Engineer: The target is ADP-ribosyl-(dinitrogen reductase) hydrolase from Rhodanobacteraceae: MIKFLPDCINKLLVDHQVSQKEVLECFANGEAIYLEDTDEEHRTDPPSWWFMAPTNRNRMLKVCFIRRDGDVVIKTAFEPSSGKHLELYRQRAGLPSCWPSEE

The starting nanobody, numbered sequentially along its chain, is: EVQLVESGGGLVQPGGSLTLSCAASGFTFSLNRMAWYRQAPGKKRELVAFIALSGRARRMDSVKGRFTISRDNAKNSVYLQMNSLRAEDTAVYYCAAQTPFLEEPSWGQGTLVTVSS

Analyst: Every structure and effect on binding here is computed, not measured.

Engineer: What does L to I at position 53 of the binder do?

Analyst: It gives a far better predicted binder, which becomes the template for further substitutions. Both side chains rest against target A28, but with isoleucine this CDR2 position also forms a backbone hydrogen bond to it. Its neighbors gain packing too, binder A52 on target N29 and binder S54 on target A28. Isoleucine branches close to the backbone, which may steady the loop in a shape that fits.

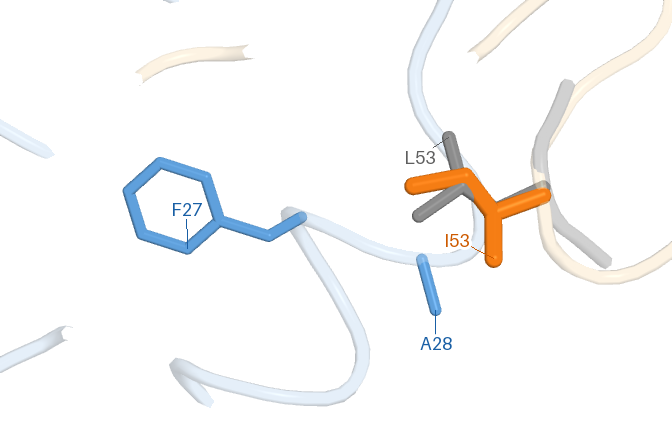
L to I at position 53 beside target F27 and A28, with the old side chain gray, the new one orange and target residues blue. The close-ups each come from a single predicted structure, whose polar contacts are dashed; some don't hold up in repeat predictions, and the text doesn't count them.

Engineer: And next door, S to N at position 54?

Analyst: That is computed to be strongly unfavorable. Asparagine keeps serine's hydrogen bond to target N29 but loses those to the backbone of target A28, and binder I53 lets go of A28 as well. The larger side chain probably stops the backbones from lying close.

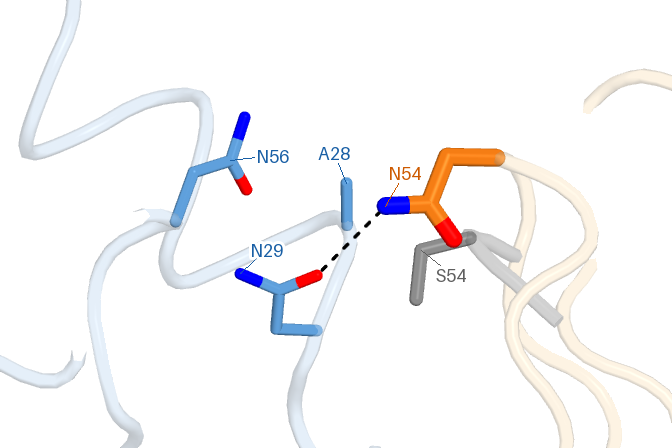
S to N at position 54, with target A28, N29 and N56.

Engineer: In CDR3, what about P to I at position 100?

Analyst: The mutant is a poorer predicted binder. Proline lies against the aromatic rings of target F27 and Y34, and its backbone hydrogen-bonds to target R67. Isoleucine retains only F27, suggesting that hydrophobicity cannot replace proline's compact ring.

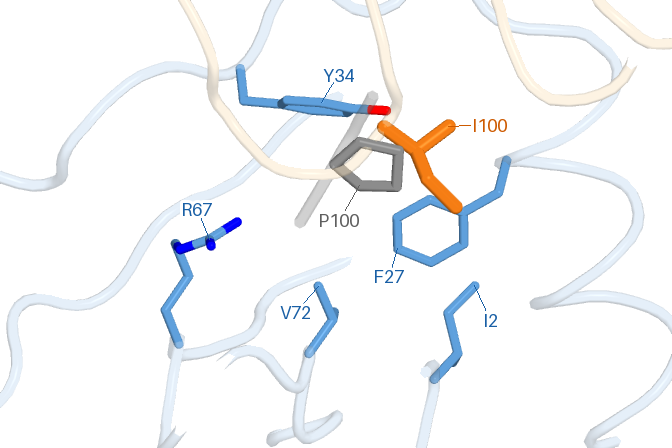
P to I at position 100, with target F27, Y34 and R67.

Engineer: And P to Q at position 100?

Analyst: Its computed effect is strongly unfavorable. The binder has no reliable placement, so new contacts cannot be read. A flexible, polar side chain plausibly suits that aromatic patch badly.

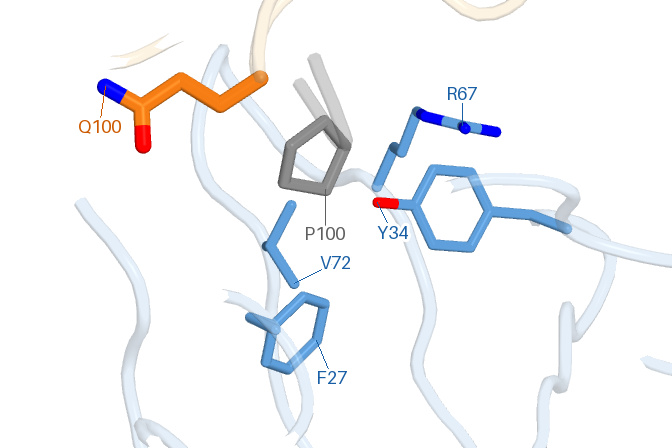
P to Q at position 100, overlaid on the template's pose near target F27, Y34, R67 and V72.

Engineer: How does R to H at position 59 fare?

Analyst: It makes a much poorer predicted binder. Arginine at this CDR2 position forms a salt bridge with target E103, whereas the histidine mutant finds no convincing pose. Histidine is shorter and mostly uncharged, but the contacts do not establish that as the cause.

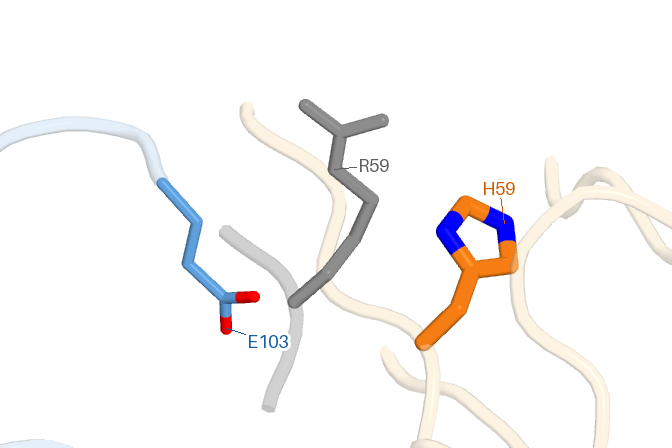
R to H at position 59, with target E103.

Engineer: What about F to H at position 101?

Analyst: This is computed to be highly unfavorable. The CDR3 phenylalanine nestles among target M1, I2, D71 and V72, and with histidine the docking becomes uncertain. That largely hydrophobic patch likely prefers the bigger, nonpolar ring.

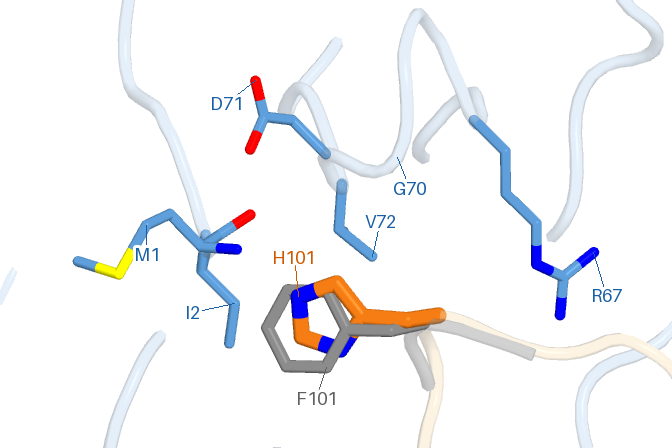
F to H at position 101, with target M1, I2, D71 and V72.

Engineer: And L to R at position 102?

Analyst: The mutant is a better predicted binder and becomes the template. Either residue hydrogen-bonds to target R67 through its own backbone, so the contacts do not explain the gain.

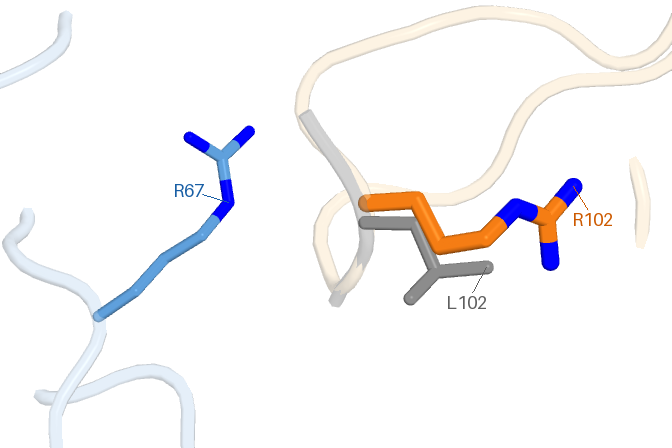
L to R at position 102, with target R67.

Engineer: In CDR1, what does R to T at position 33 do?

Analyst: It is computed to be favorable and is carried forward. Arginine leans on target E31 and A32 and hydrogen-bonds to the E31 backbone. Threonine touches only A32, while binder P100 gains contact with target V72. A smaller residue here may let CDR3 settle more closely.

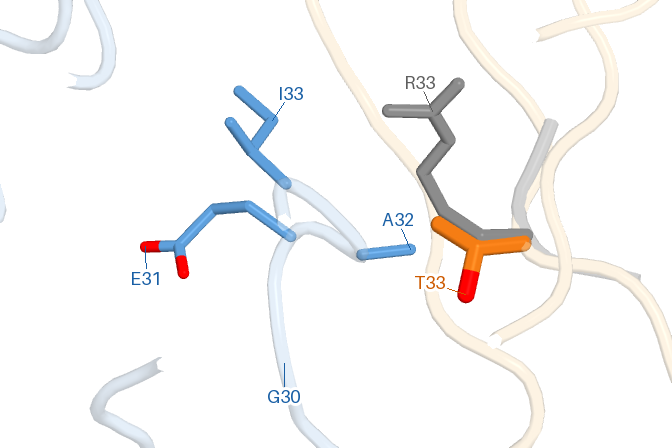
R to T at position 33, with target G30 through I33.

Engineer: What happens with A to Q at position 52?

Analyst: The result is a far poorer predicted binder. Alanine fits against target N29. Glutamine hydrogen-bonds to the backbone of target N29 and G30, but binder I53 and S54 lose their backbone pairing with target A28. Its bulk seems to displace the loop, costing more than the new bonds return.

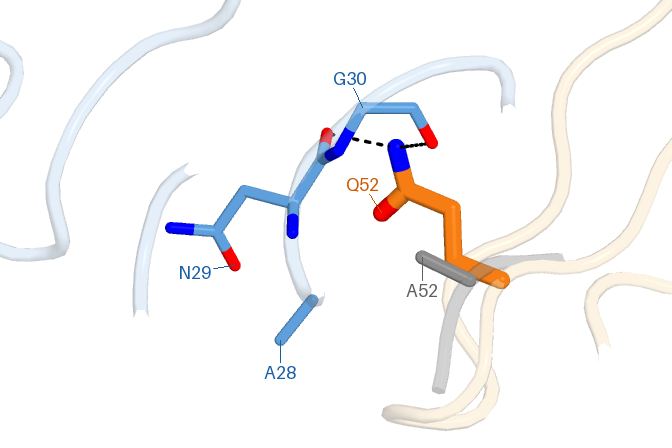
A to Q at position 52, with target A28, N29 and G30.

Engineer: And A to L at position 52 together with R to D at position 56?

Analyst: The pair is computed to be strongly unfavorable. The binder shifts, and leucine meets target E31 instead of N29. Arginine's contacts with target N29 and P54 disappear, aspartate finds no lasting partner, and binder S54 loses bonds to target A28 and N29. Crowding at 52 is plausible, but neither substitution is isolated.

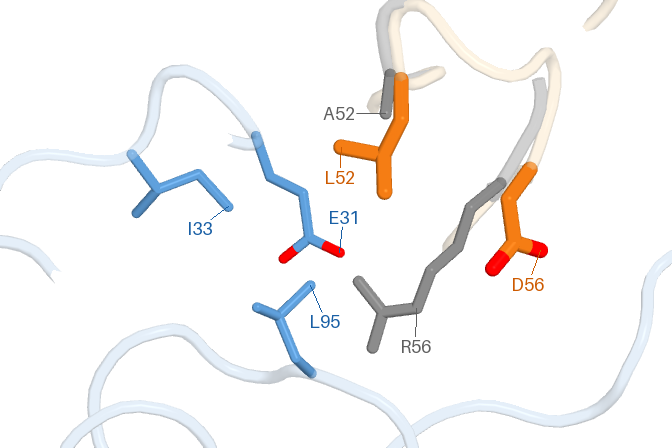
A to L at position 52 and R to D at position 56, with the template overlaid on the new pose near target E31, I33 and L95.

Engineer: What about R to L at position 59?

Analyst: Predicted binding is essentially unchanged, and the template keeps arginine. In this template it only grazes target W99, P100 and E103, and leucine just brushes target P96. A positive charge appears dispensable here, so charge loss alone would not explain the histidine result.

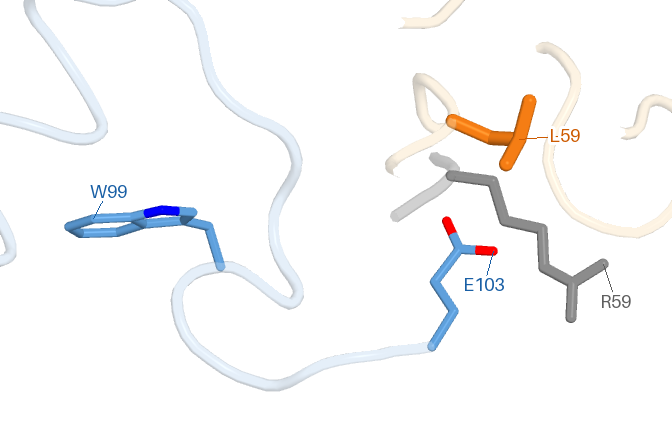
R to L at position 59, with target W99 and E103.

Engineer: And P to W at position 100?

Analyst: That mutant is a much poorer predicted binder. Proline now fits among target F27, Y34 and V72, whereas tryptophan leaves no dependable pose. With isoleucine and glutamine also unfavorable, proline's shape and backbone constraint probably matter.

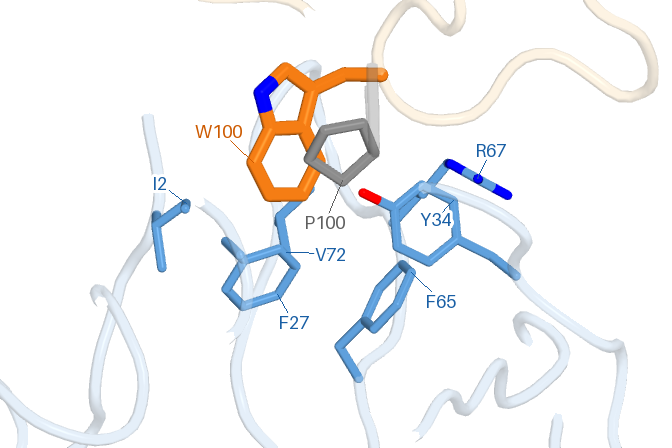
P to W at position 100, overlaid on the template's pose near target F27, Y34, F65 and V72.

Engineer: How about R to N at position 56?

Analyst: It is computed to be about neutral, so the template stays. Arginine contacts target N29 and P54 and hydrogen-bonds to the N29 backbone, while asparagine hardly reaches N29. Those contacts apparently add little.

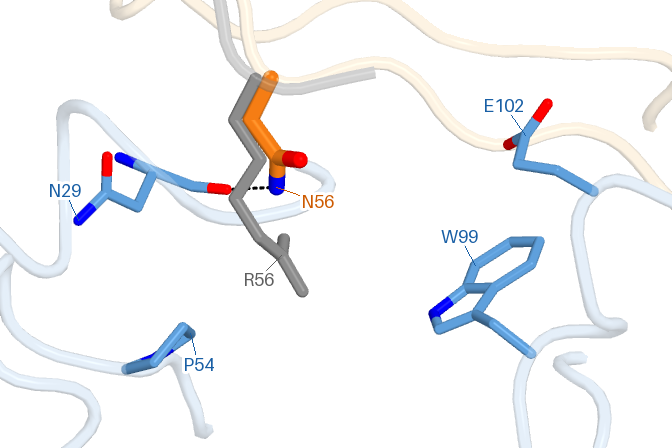
R to N at position 56, with target N29, P54, W99 and E102.

Engineer: What about F to N at position 50 with Q to S at position 98?

Analyst: Together they give a better predicted binder, and both enter the template. In CDR2, phenylalanine covers target G30, E31 and W99. Asparagine keeps the W99 contact and hydrogen-bonds to E31, a natural pairing of amide and carboxylate. In CDR3, serine only skims target A32, where glutamine sits firmly. Binder framework residue L47 also gains contact with target W99. Neither substitution can be credited alone.

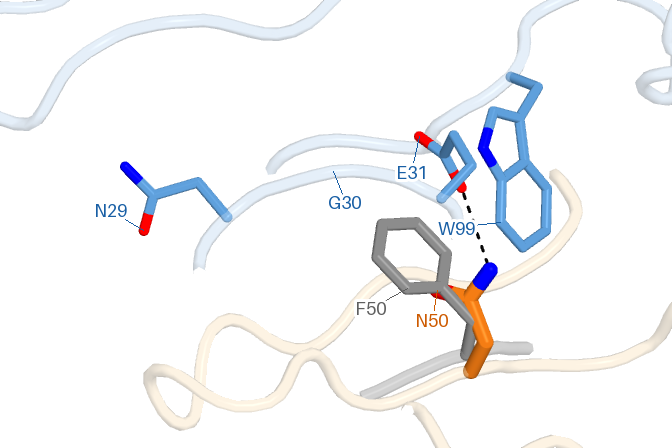
F to N at position 50, with target N29, G30, E31 and W99.

Engineer: And S to D at position 54 with R to L at position 59?

Analyst: This combination is computed to be unfavorable. The pose changes, and aspartate loses serine's hold on target A28 and N29. Leucine gives up arginine's backbone bond to target S101 and salt bridge to target E103, only brushing target P96. Aspartate is the likelier cause, although leucine's neutral result comes from an earlier template.

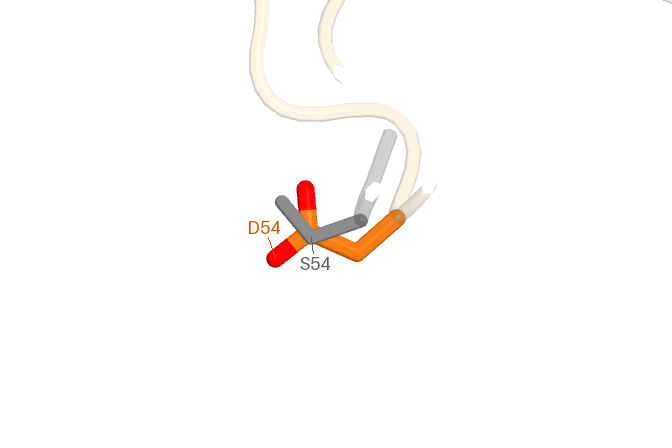
S to D at position 54, with the template overlaid on the new pose.

Engineer: What does T to R at position 33 do on this template?

Analyst: Restoring arginine makes a far poorer predicted binder. It adds contact with target E31 to threonine's contact with A32, but binder L47 and N50 come away from target W99, and binder R56 loses a hydrogen bond to target N58. The long side chain seems to gain local contacts at the expense of the wider fit.

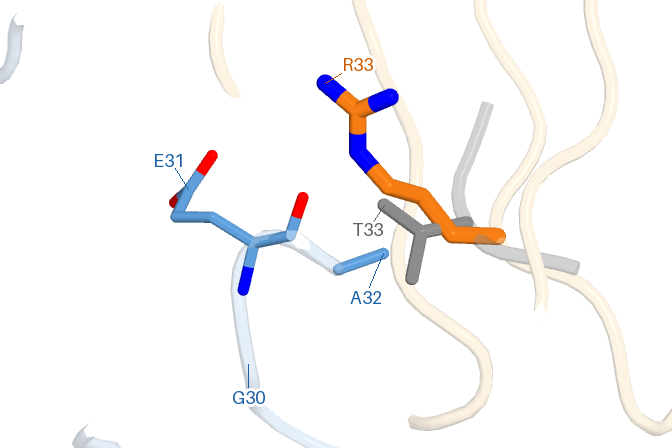
T to R at position 33, with target G30, E31 and A32.

Engineer: And S to A at position 54?

Analyst: Predicted binding stays about the same, and serine is retained. Alanine lacks the hydroxyl and loses contact with target N29, yet keeps the backbone pairing and packing with target A28. Set beside asparagine and aspartate, this suggests that small size matters more than the hydroxyl.

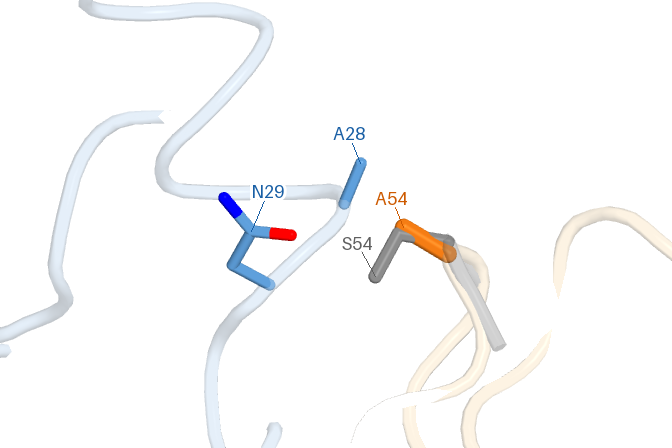
S to A at position 54, with target A28 and N29.

Engineer: What about T to M at position 99?

Analyst: It is computed to be strongly unfavorable. This CDR3 threonine only grazes target Y34, yet the methionine mutant cannot be placed reliably. So slight a contact does not explain the loss, though a change in loop shape might.

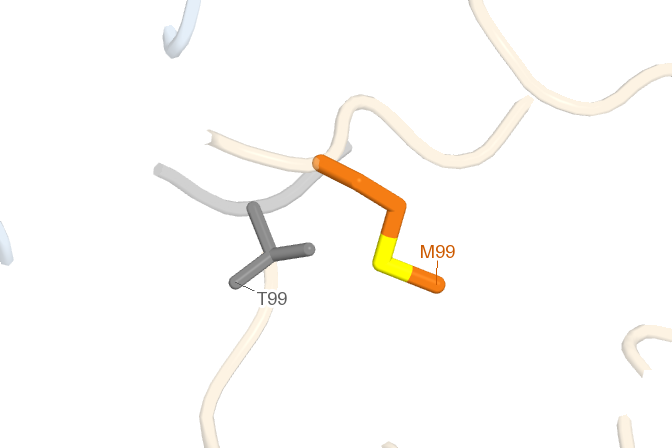
T to M at position 99, overlaid on the template's pose.

Engineer: Which design ranks highest overall?

Analyst: The current template, a far better predicted binder than the start, with a confidently modelled interface. It carries T33, N50, I53, S98 and R102: EVQLVESGGGLVQPGGSLTLSCAASGFTFSLNTMAWYRQAPGKKRELVANIAISGRARRMDSVKGRFTISRDNAKNSVYLQMNSLRAEDTAVYYCAASTPFREEPSWGQGTLVTVSS

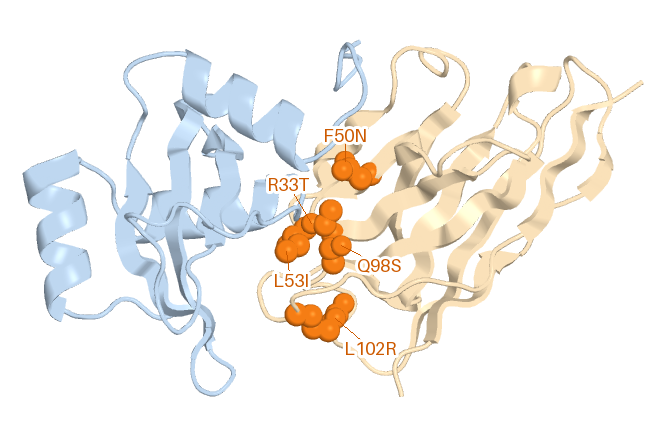
The final complex, with the target pale blue, the binder pale orange and side chains that differ from the start as orange spheres.

Engineer: What does this target want from a binder?

Analyst: The predictions favor a CDR2 lying close against target A28 and N29, with alanine at 52, isoleucine at 53 and serine or alanine at 54. In CDR3 they favor proline at 100 against target F27, Y34, F65 and V72, and phenylalanine at 101 against target M1, D71 and V72. They also prefer threonine at 33 and 99, arginine at 102, and asparagine at 50 paired with serine at 98. Binder L47, N50, R58 and M60 gather around target W99, and binder R58 forms a salt bridge with target E31.

Asparagine at 56 and leucine at 59 are each tolerated alone. The predictions disfavor larger residues at 52 and 54, arginine at 33, methionine at 99, histidine at 59 or 101, and replacing proline at 100.